# Design review of a nanobody against an ASCH domain-containing protein

A tyrosine on a helix near the end of the target chain is the most distinctive residue of this site. Around it lie an isoleucine, a phenylalanine and several charged side chains. The target is an ASCH domain-containing protein from Thermoactinomycetaceae, possibly just one domain of it, and the binder is a nanobody.

Target sequence: MKQSTRFDEKEYILISLKPQFYELIMAGKKKHEFRNRFPNKKINAFIYVTKPIGAIKALLELDEPIWEPKDLVGHEGVGVQEFIHGQKPGRMALPIKNIHPLKKEVDLTILKNEFNTSAPQSYIYLHKKPELLNYLLSLV

Starting nanobody: DVQLQESGGGLVQAGGSLRLSCAASGSIDSFTAIGWWRQAPGKEREFVARILNFSFIKLADSVKGRFTISIDSAENTLALQMNRLKPEDTAVYYCFAYDGTKYWGQGTQVTVSS

This is the structural model for those sequences.
Amino acid sequence: MKQSTRFDEKEYILISLKPQFYELIMAGKKKHEFRNRFPNKKINAFIYVTKPIGAIKALLELDEPIWEPKDLVGHEGVGVQEFIHGQKPGRMALPIKNIHPLKKEVDLTILKNEFNTSAPQSYIYLHKKPELLNYLLSLV
Amino acid sequence: DVQLQESGGGLVQAGGSLRLSCAASGSIDSFTAIGWWRQAPGKEREFVARILNFSFIKLADSVKGRFTISIDSAENTLALQMNRLKPEDTAVYYCFAYDGTKYWGQGTQVTVSS
């Protein structure tokens, strides 16, 4: 079997997002996520939408991070102009390539009771939780 | 309000079999998780088996290879087939369901004699 490489490997994480920003992504109005600390590679991110929603609702395919404000010139969406002008809190922009709503959301009760996992404070690598990852992938 | 009703309990000799059923007042297909827990006298309620989103079956280690959990959509019931029963399986068996709210049945007694 071929060993995993940077280009062949899909990394899955779980991250939190506020309901208002989740809605902007789903509406196509927010096309980049902005973070200070994040893996410097393509990432598949399951999104825990914070209270009052309190559930994992979607998978986002995130492209390689964009670090330089100038490289977002000409892009559209929520946060882009702020990032270009150095006003956005975040050192990198993560382009959202694809959005996959889950067939069924995963609430905090299931997450805690079935998978011993809490809402993420930053991000959680899902390869360390293979049963949870398999379950989430079954819902894509 | 969802109601769960267990049936199929009884007395059986060690090595025997029983099949428990759990009928739901609403569609059983609407539950994210459905399964069985049991409680022996003087002990805490313990996990037996469950189905998560019709895709993931989990059984407690103590019952693997002997118990099978299934859903009969036509009958709108959850079943637990219990084979090669041991005296240690003696307990009240509770049906459990979750759809955002937790639901418990009233339980059915299973007694396995030596």

All structures and changes in binding described here come from computation, not measurement. Residues are numbered sequentially along each chain, without an antibody scheme.

The starting model touches the target through all three binding loops: T32 in CDR1, R50, L52, N53 and F56 in CDR2, and Y98 in CDR3. Every mutation is in the nanobody. Each mutant is built from and compared with the reference, meaning the best design so far.

## 1. L52P and N53F

In CDR2, L52 rests against target I110, F115 and Y135, while N53 hydrogen-bonds to target K104 and touches Y135. Changing them to proline and phenylalanine is computed to be unfavorable, and the start remains the reference. The mutant has no reliable placement on the target. Proline may distort the loop, or phenylalanine may fit poorly, but their effects cannot be separated.

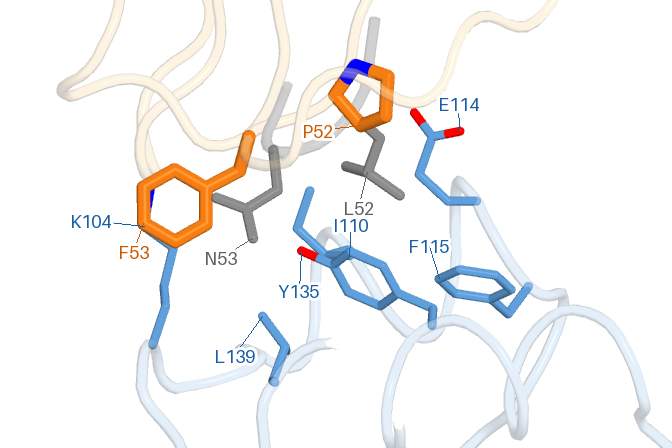
L52P and N53F are laid onto the earlier pose, with old side chains gray, new ones orange, and target residues, including K104, F115 and Y135, blue. Only one of the repeated predictions is pictured each time, with dashes for its possible hydrogen bonds; the description keeps to bonds found in a majority of the models.

## 2. T32N

T32 in CDR1 leans on target I110. With asparagine in its place, the mutant is superior by the score and becomes the reference. N32 still touches I110 and adds a hydrogen bond to the backbone of target E105. The backbones of binder D29 and F31 now bond to target K104, and binder L52 shifts from target I110 to E114. The longer amide probably helps seat CDR1 along the target's loop.

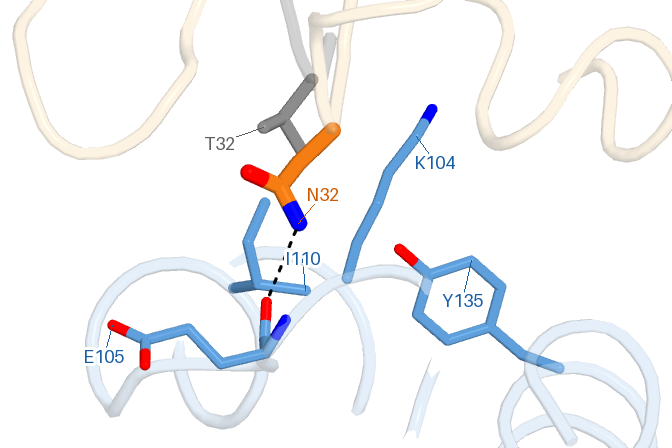
T32N is shown with target K104, E105, I110 and Y135.

## 3. Y98H

Y98 in CDR3 lies against target D107, T109 and I110, hydrogen-bonding to D107 and T109. Histidine here is predicted to be very damaging, so tyrosine stays. No dependable bound structure emerges. In this sequence, the smaller ring may be unable to make up for the lost hydroxyl and its reach.

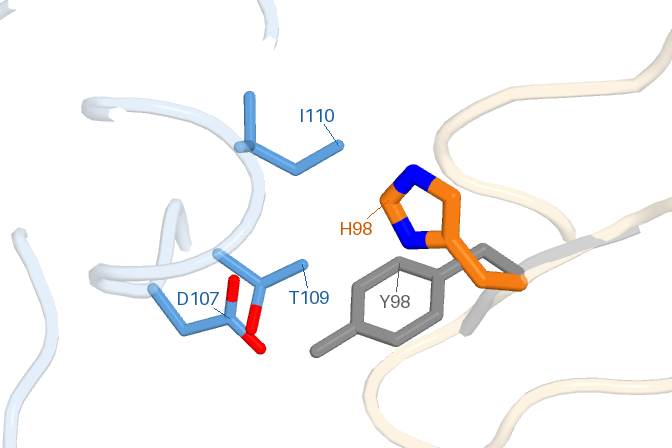
Y98H is overlaid on the earlier pose beside target D107, T109 and I110.

## 4. D29E

D29 in CDR1 hydrogen-bonds to target K104 through its backbone. Lengthening it to glutamate is predicted to be harmless but no real gain, and the reference stands. E29 makes the same bond, presumably because a main-chain contact depends little on side-chain length.

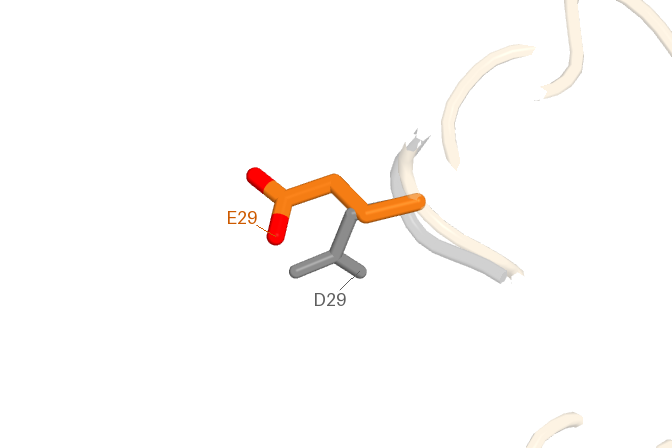
D29E appears with no target residue near enough to draw.

## 5. N32G

Glycine replaces N32, the CDR1 residue that bonds to the backbone of target E105 and touches I110. The mutant is far inferior by the score and is set aside. Its position on the target is uncertain. Removing the side chain likely forfeits those contacts and may also loosen the loop.

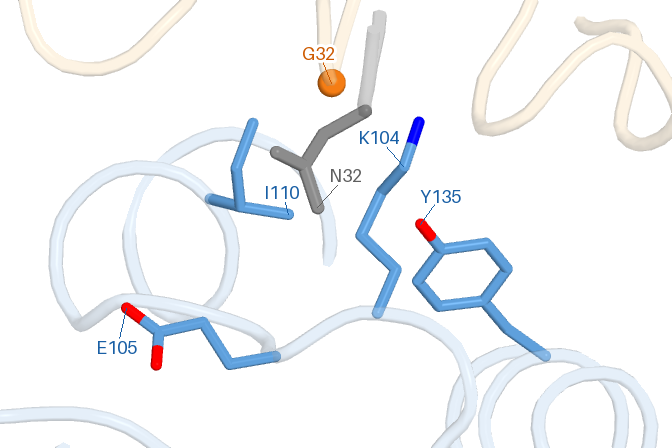
N32G is shown near target K104, E105, I110 and Y135.

## 6. A33K

A33 in CDR1 only grazes target I110. A lysine there is predicted to be advantageous and is carried forward. K33 forms a salt bridge with target E114, which already pairs with binder R50. The long, positive side chain seems to reach a charge that alanine cannot use.

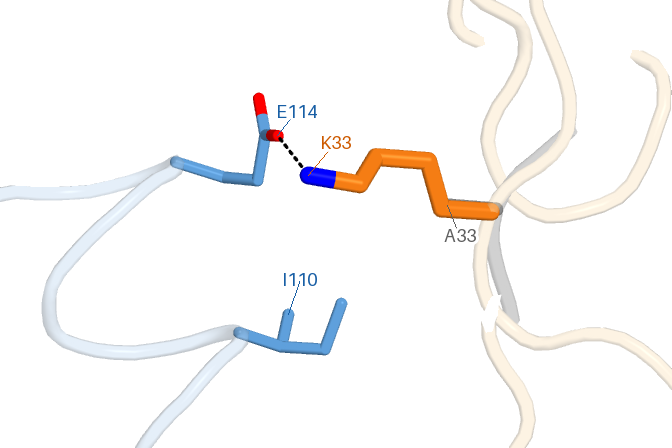
A33K is drawn with target I110 and E114.

## 7. N53H and Y98F

In the current reference, N53 hydrogen-bonds to target S138 and touches L139, while Y98 keeps its contacts with target D107, T109 and I110. Histidine at 53 with phenylalanine at 98 is computed to be strongly unfavorable, and neither is kept. The modelled complex is too doubtful to read. Loss of the tyrosine hydroxyl is a plausible cause, though the histidine may contribute.

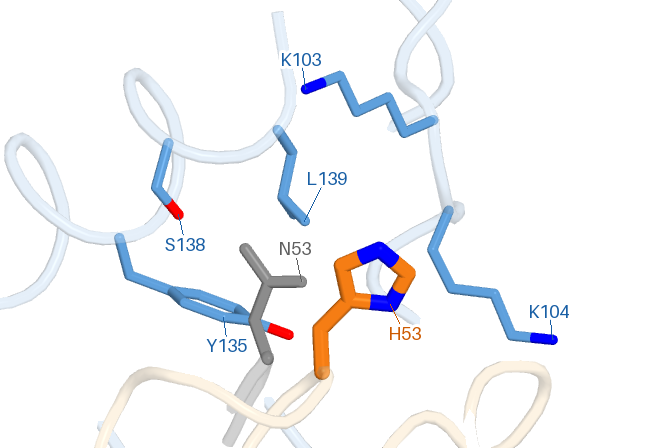
N53H appears among target K103, K104, Y135, S138 and L139.

## 8. N53D

Aspartate gives N53, next to target S138 and L139, a negative charge with little change in shape. The mutation is predicted to be harmful and is dropped. Yet D53 retains those contacts, touches target Y135 and gains a salt bridge to K104. The contacts do not explain the result; one possibility is that drawing the charge out of water costs more than the bridge repays.

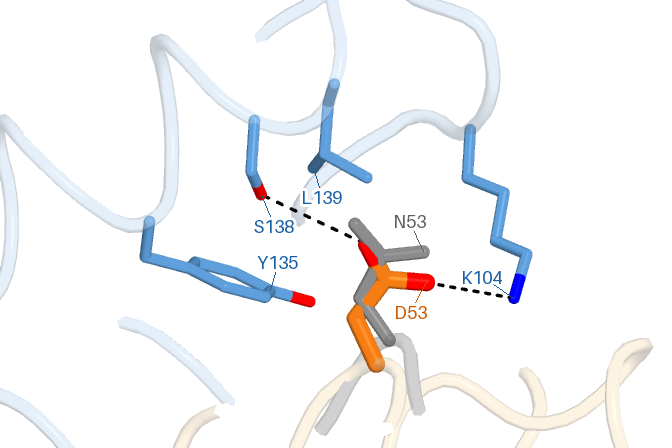
N53D is shown with target K104, Y135, S138 and L139.

## 9. L52N

L52 in CDR2 now nestles among target E114, F115 and Y135. Swapping it for asparagine is predicted to be severely damaging, so leucine remains. No trustworthy binding arrangement is found. Although similar in size, a polar amide probably suits this largely aromatic patch poorly.

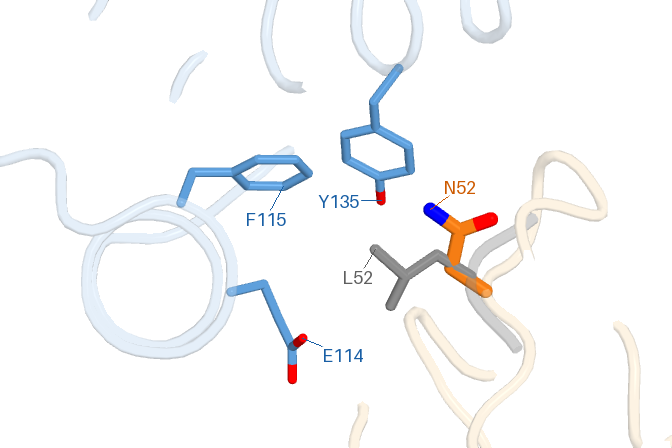
L52N is superimposed on the earlier pose with target E114, F115 and Y135.

## 10. L52H

Histidine replaces the same leucine against target E114, F115 and Y135. By the score this mutant is greatly inferior, leaving the reference unchanged. It cannot be placed with confidence. Together with the asparagine result, this suggests that the patch prefers a nonpolar side chain and that a polar ring is no substitute.

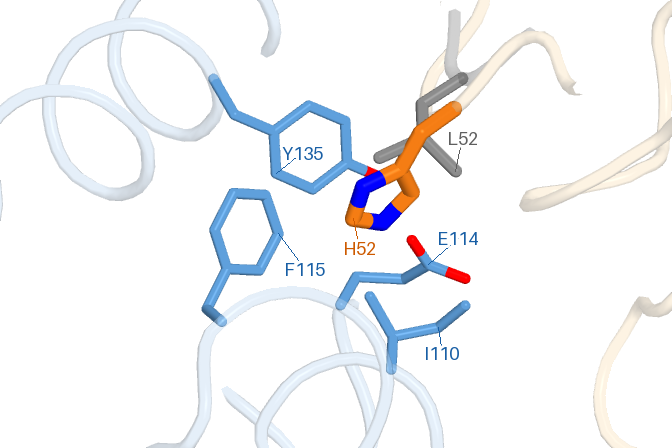
L52H is laid onto the earlier pose near target I110, E114, F115 and Y135.

## 11. I34V and F54P

Neither I34 in CDR1 nor F54 in CDR2 touches the target consistently. Converting them to valine and proline is predicted to be helpful, and both enter the reference. The new residues make no lasting contact either, while binder N53 stops packing against target L139 and binder F56 against target S138. Contacts thus offer no explanation. Loop shape or stiffness may be involved, but neither mutation can be credited alone.

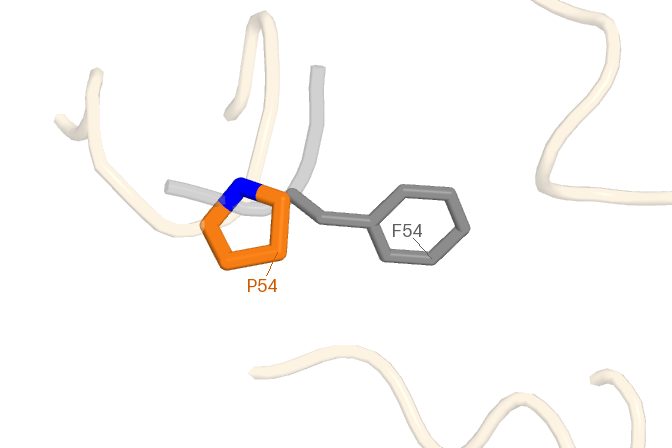
F54P is shown with no target residue within drawing range.

## 12. N32V, F56I and Y98L

Each loop receives an aliphatic side chain. Beforehand, N32 engages target E105 and I110, F56 covers target N134 and Y135, and Y98 meets target D107, T109 and I110. The combination is computed to be highly unfavorable and is discarded. It yields no credible complex. Valine and leucine cannot form side-chain hydrogen bonds, which may explain the loss, though no mutation is isolated.

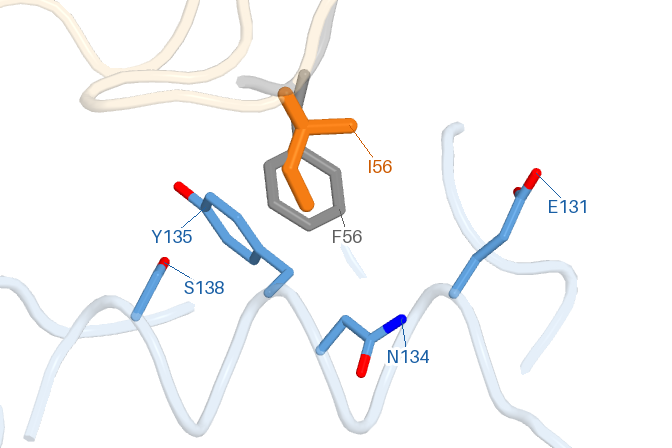
F56I is drawn beside target E131, N134, Y135 and S138.

## 13. Y98P

Proline takes the place of the CDR3 tyrosine that lies across target D107, T109 and I110. This is predicted to be very harmful, and Y98 is retained. How the mutant would sit is unresolved. Proline offers neither an aromatic face nor a polar tip, and it may also bend the loop.

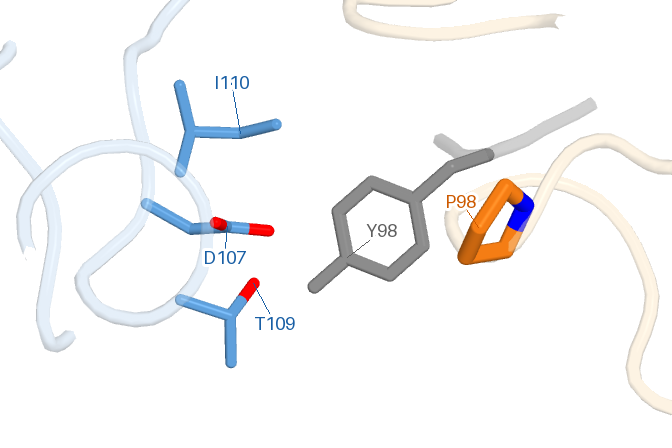
Y98P appears with target D107, T109 and I110.

## 14. Y98W

Tryptophan enlarges the ring that Y98 presents to target D107, T109 and I110. The mutant is inferior by the score and is not adopted. W98 preserves the packing and the bond to D107, but not the bond to T109. Elsewhere, a backbone bond to target K104 moves from binder F31 to S30, and binder N32 touches K104. Binder N53 trades its bond to target S138 for a backbone bond to Y135. The bulkier ring may fit only by nudging the whole interface.

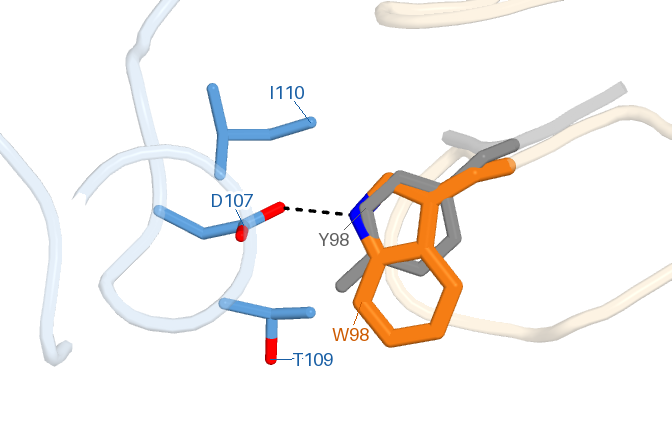
Y98W is shown against target D107, T109 and I110.

## 15. N53T, F56M and K102D

N53 bonds to target S138, F56 rests on target N134 and Y135, and K102 in CDR3 has no stable target contact. Replacing them with threonine, methionine and aspartate is computed to be favorable, making this the reference. T53 packs against target Y135, and M56 spans target E131, N134 and Y135. Binder N32 gains a hydrogen bond to Y135, while D102 still lacks a steady partner. A closer fit around the target tyrosine is a likely reason, but each mutation's share is unknown.

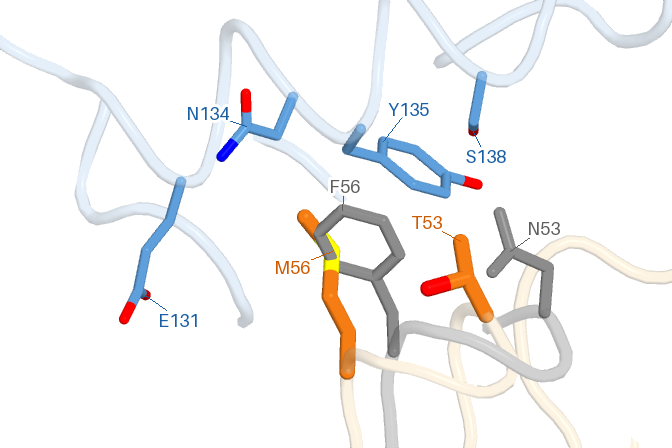
F56M and N53T are drawn with target E131, N134, Y135 and S138.

## 16. R50W

R50 in CDR2 lies along target E114 and forms a salt bridge with it. Tryptophan is predicted to be highly damaging here, so arginine stays. W50 still touches E114, but without the bridge. Among other shifts, binder F31 loses its bond to target K104 and binder N32 its bond to Y135, while binder M56 reaches target F115. Packing apparently cannot replace the positive charge.

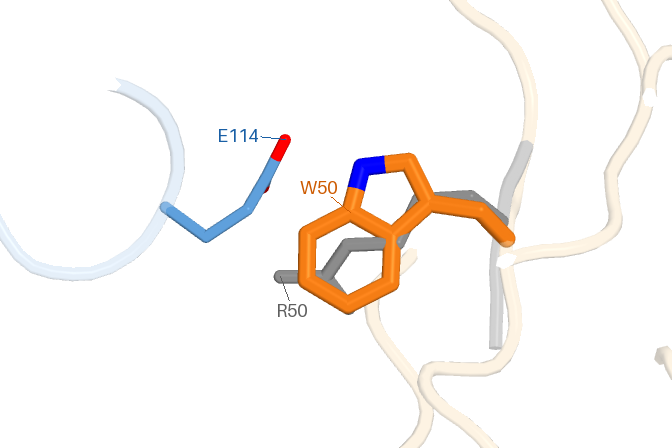
R50W is shown next to target E114.

## 17. F31D and N32T

In CDR1, the F31 backbone bonds to target K104, and N32 engages target E105, I110 and Y135. Aspartate at 31 with a return to threonine at 32 is far inferior by the score, and the reference holds. No convincing pose results. Undoing the earlier gain at 32 probably contributes, and the aspartate's own effect is unknown.

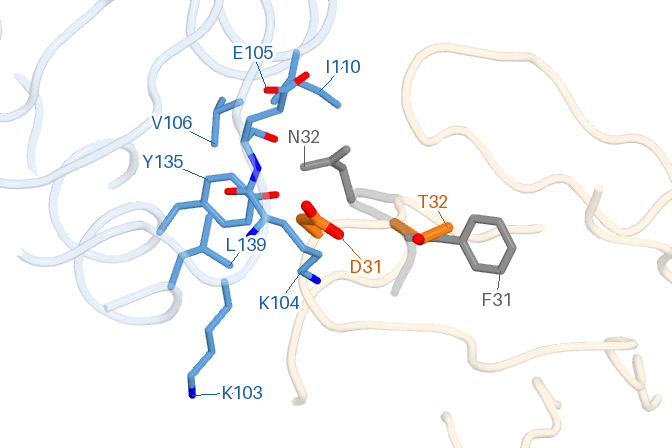
F31D and N32T are overlaid on the earlier pose, with target residues including K104, E105, I110 and Y135.

## 18. S30R, R50K and Y98H

S30 in CDR1 just brushes target K104, R50 pairs with target E114, and Y98 contacts target D107, T109 and I110. Arginine, lysine and histidine at these respective positions are predicted to be tolerated, with no clear change, so the reference is kept. R30 hardly reaches K104, and K50 preserves the salt bridge, suggesting that charge is what matters there. H98 keeps the packing and the D107 bond, though not the T109 bond. Its contrast with mutant 3 implies that histidine's effect depends on the accompanying mutations or those adopted since.

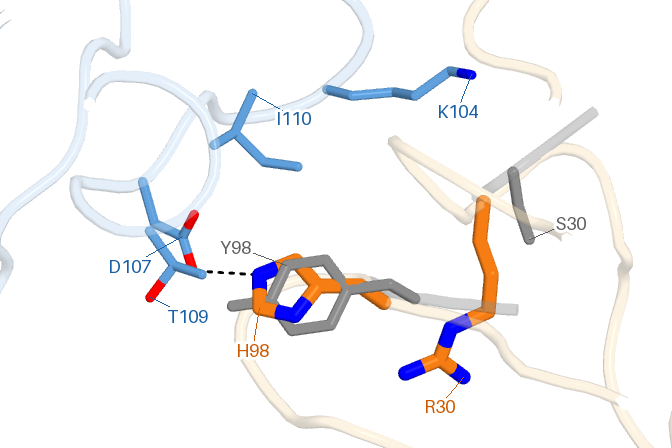
Y98H and S30R appear with target K104, D107, T109 and I110.

## The final design and what the target favors

The best design is mutant 15, which carries T32N, A33K, I34V, N53T, F54P, F56M and K102D. It is far superior to the start by the score, and its interface is modelled with confidence.

Final nanobody: DVQLQESGGGLVQAGGSLRLSCAASGSIDSFNKVGWWRQAPGKEREFVARILTPSMIKLADSVKGRFTISIDSAENTLALQMNRLKPEDTAVYYCFAYDGTDYWGQGTQVTVSS

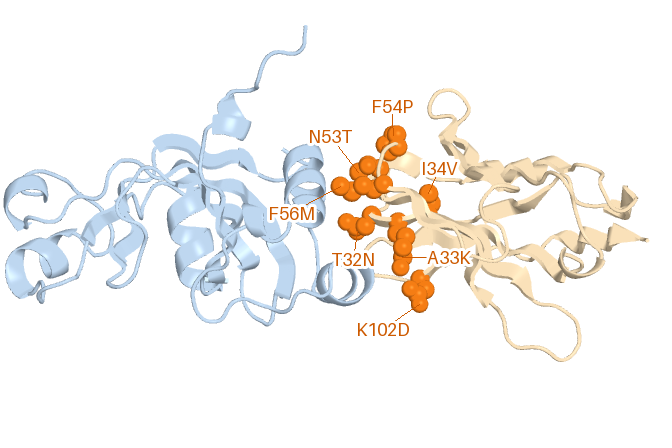
The whole final complex shows the target in pale blue and the binder in pale orange, with side chains that differ from the start as orange spheres.

The predictions favor a nonpolar center with polar contacts around it. Leucine at binder position 52 covers target F115 and Y135, and T53 and M56, adopted together, also pack around Y135. Asparagine at 32 links the target's E105 backbone with Y135, while the CDR1 backbone holds target K104. Positive side chains at binder 33 and 50 suit target E114. Tyrosine at 98 is the most dependable partner for target D107, T109 and I110, with histidine tolerated in only one of the settings tried.

The same predictions argue against polar residues at binder 52, glycine at 32, aspartate at 53, tryptophan at 50, and proline or tryptophan at 98. They also advise against judging by contacts alone, since a new salt bridge can accompany a predicted loss and mutations with no steady target contact can bring a predicted gain.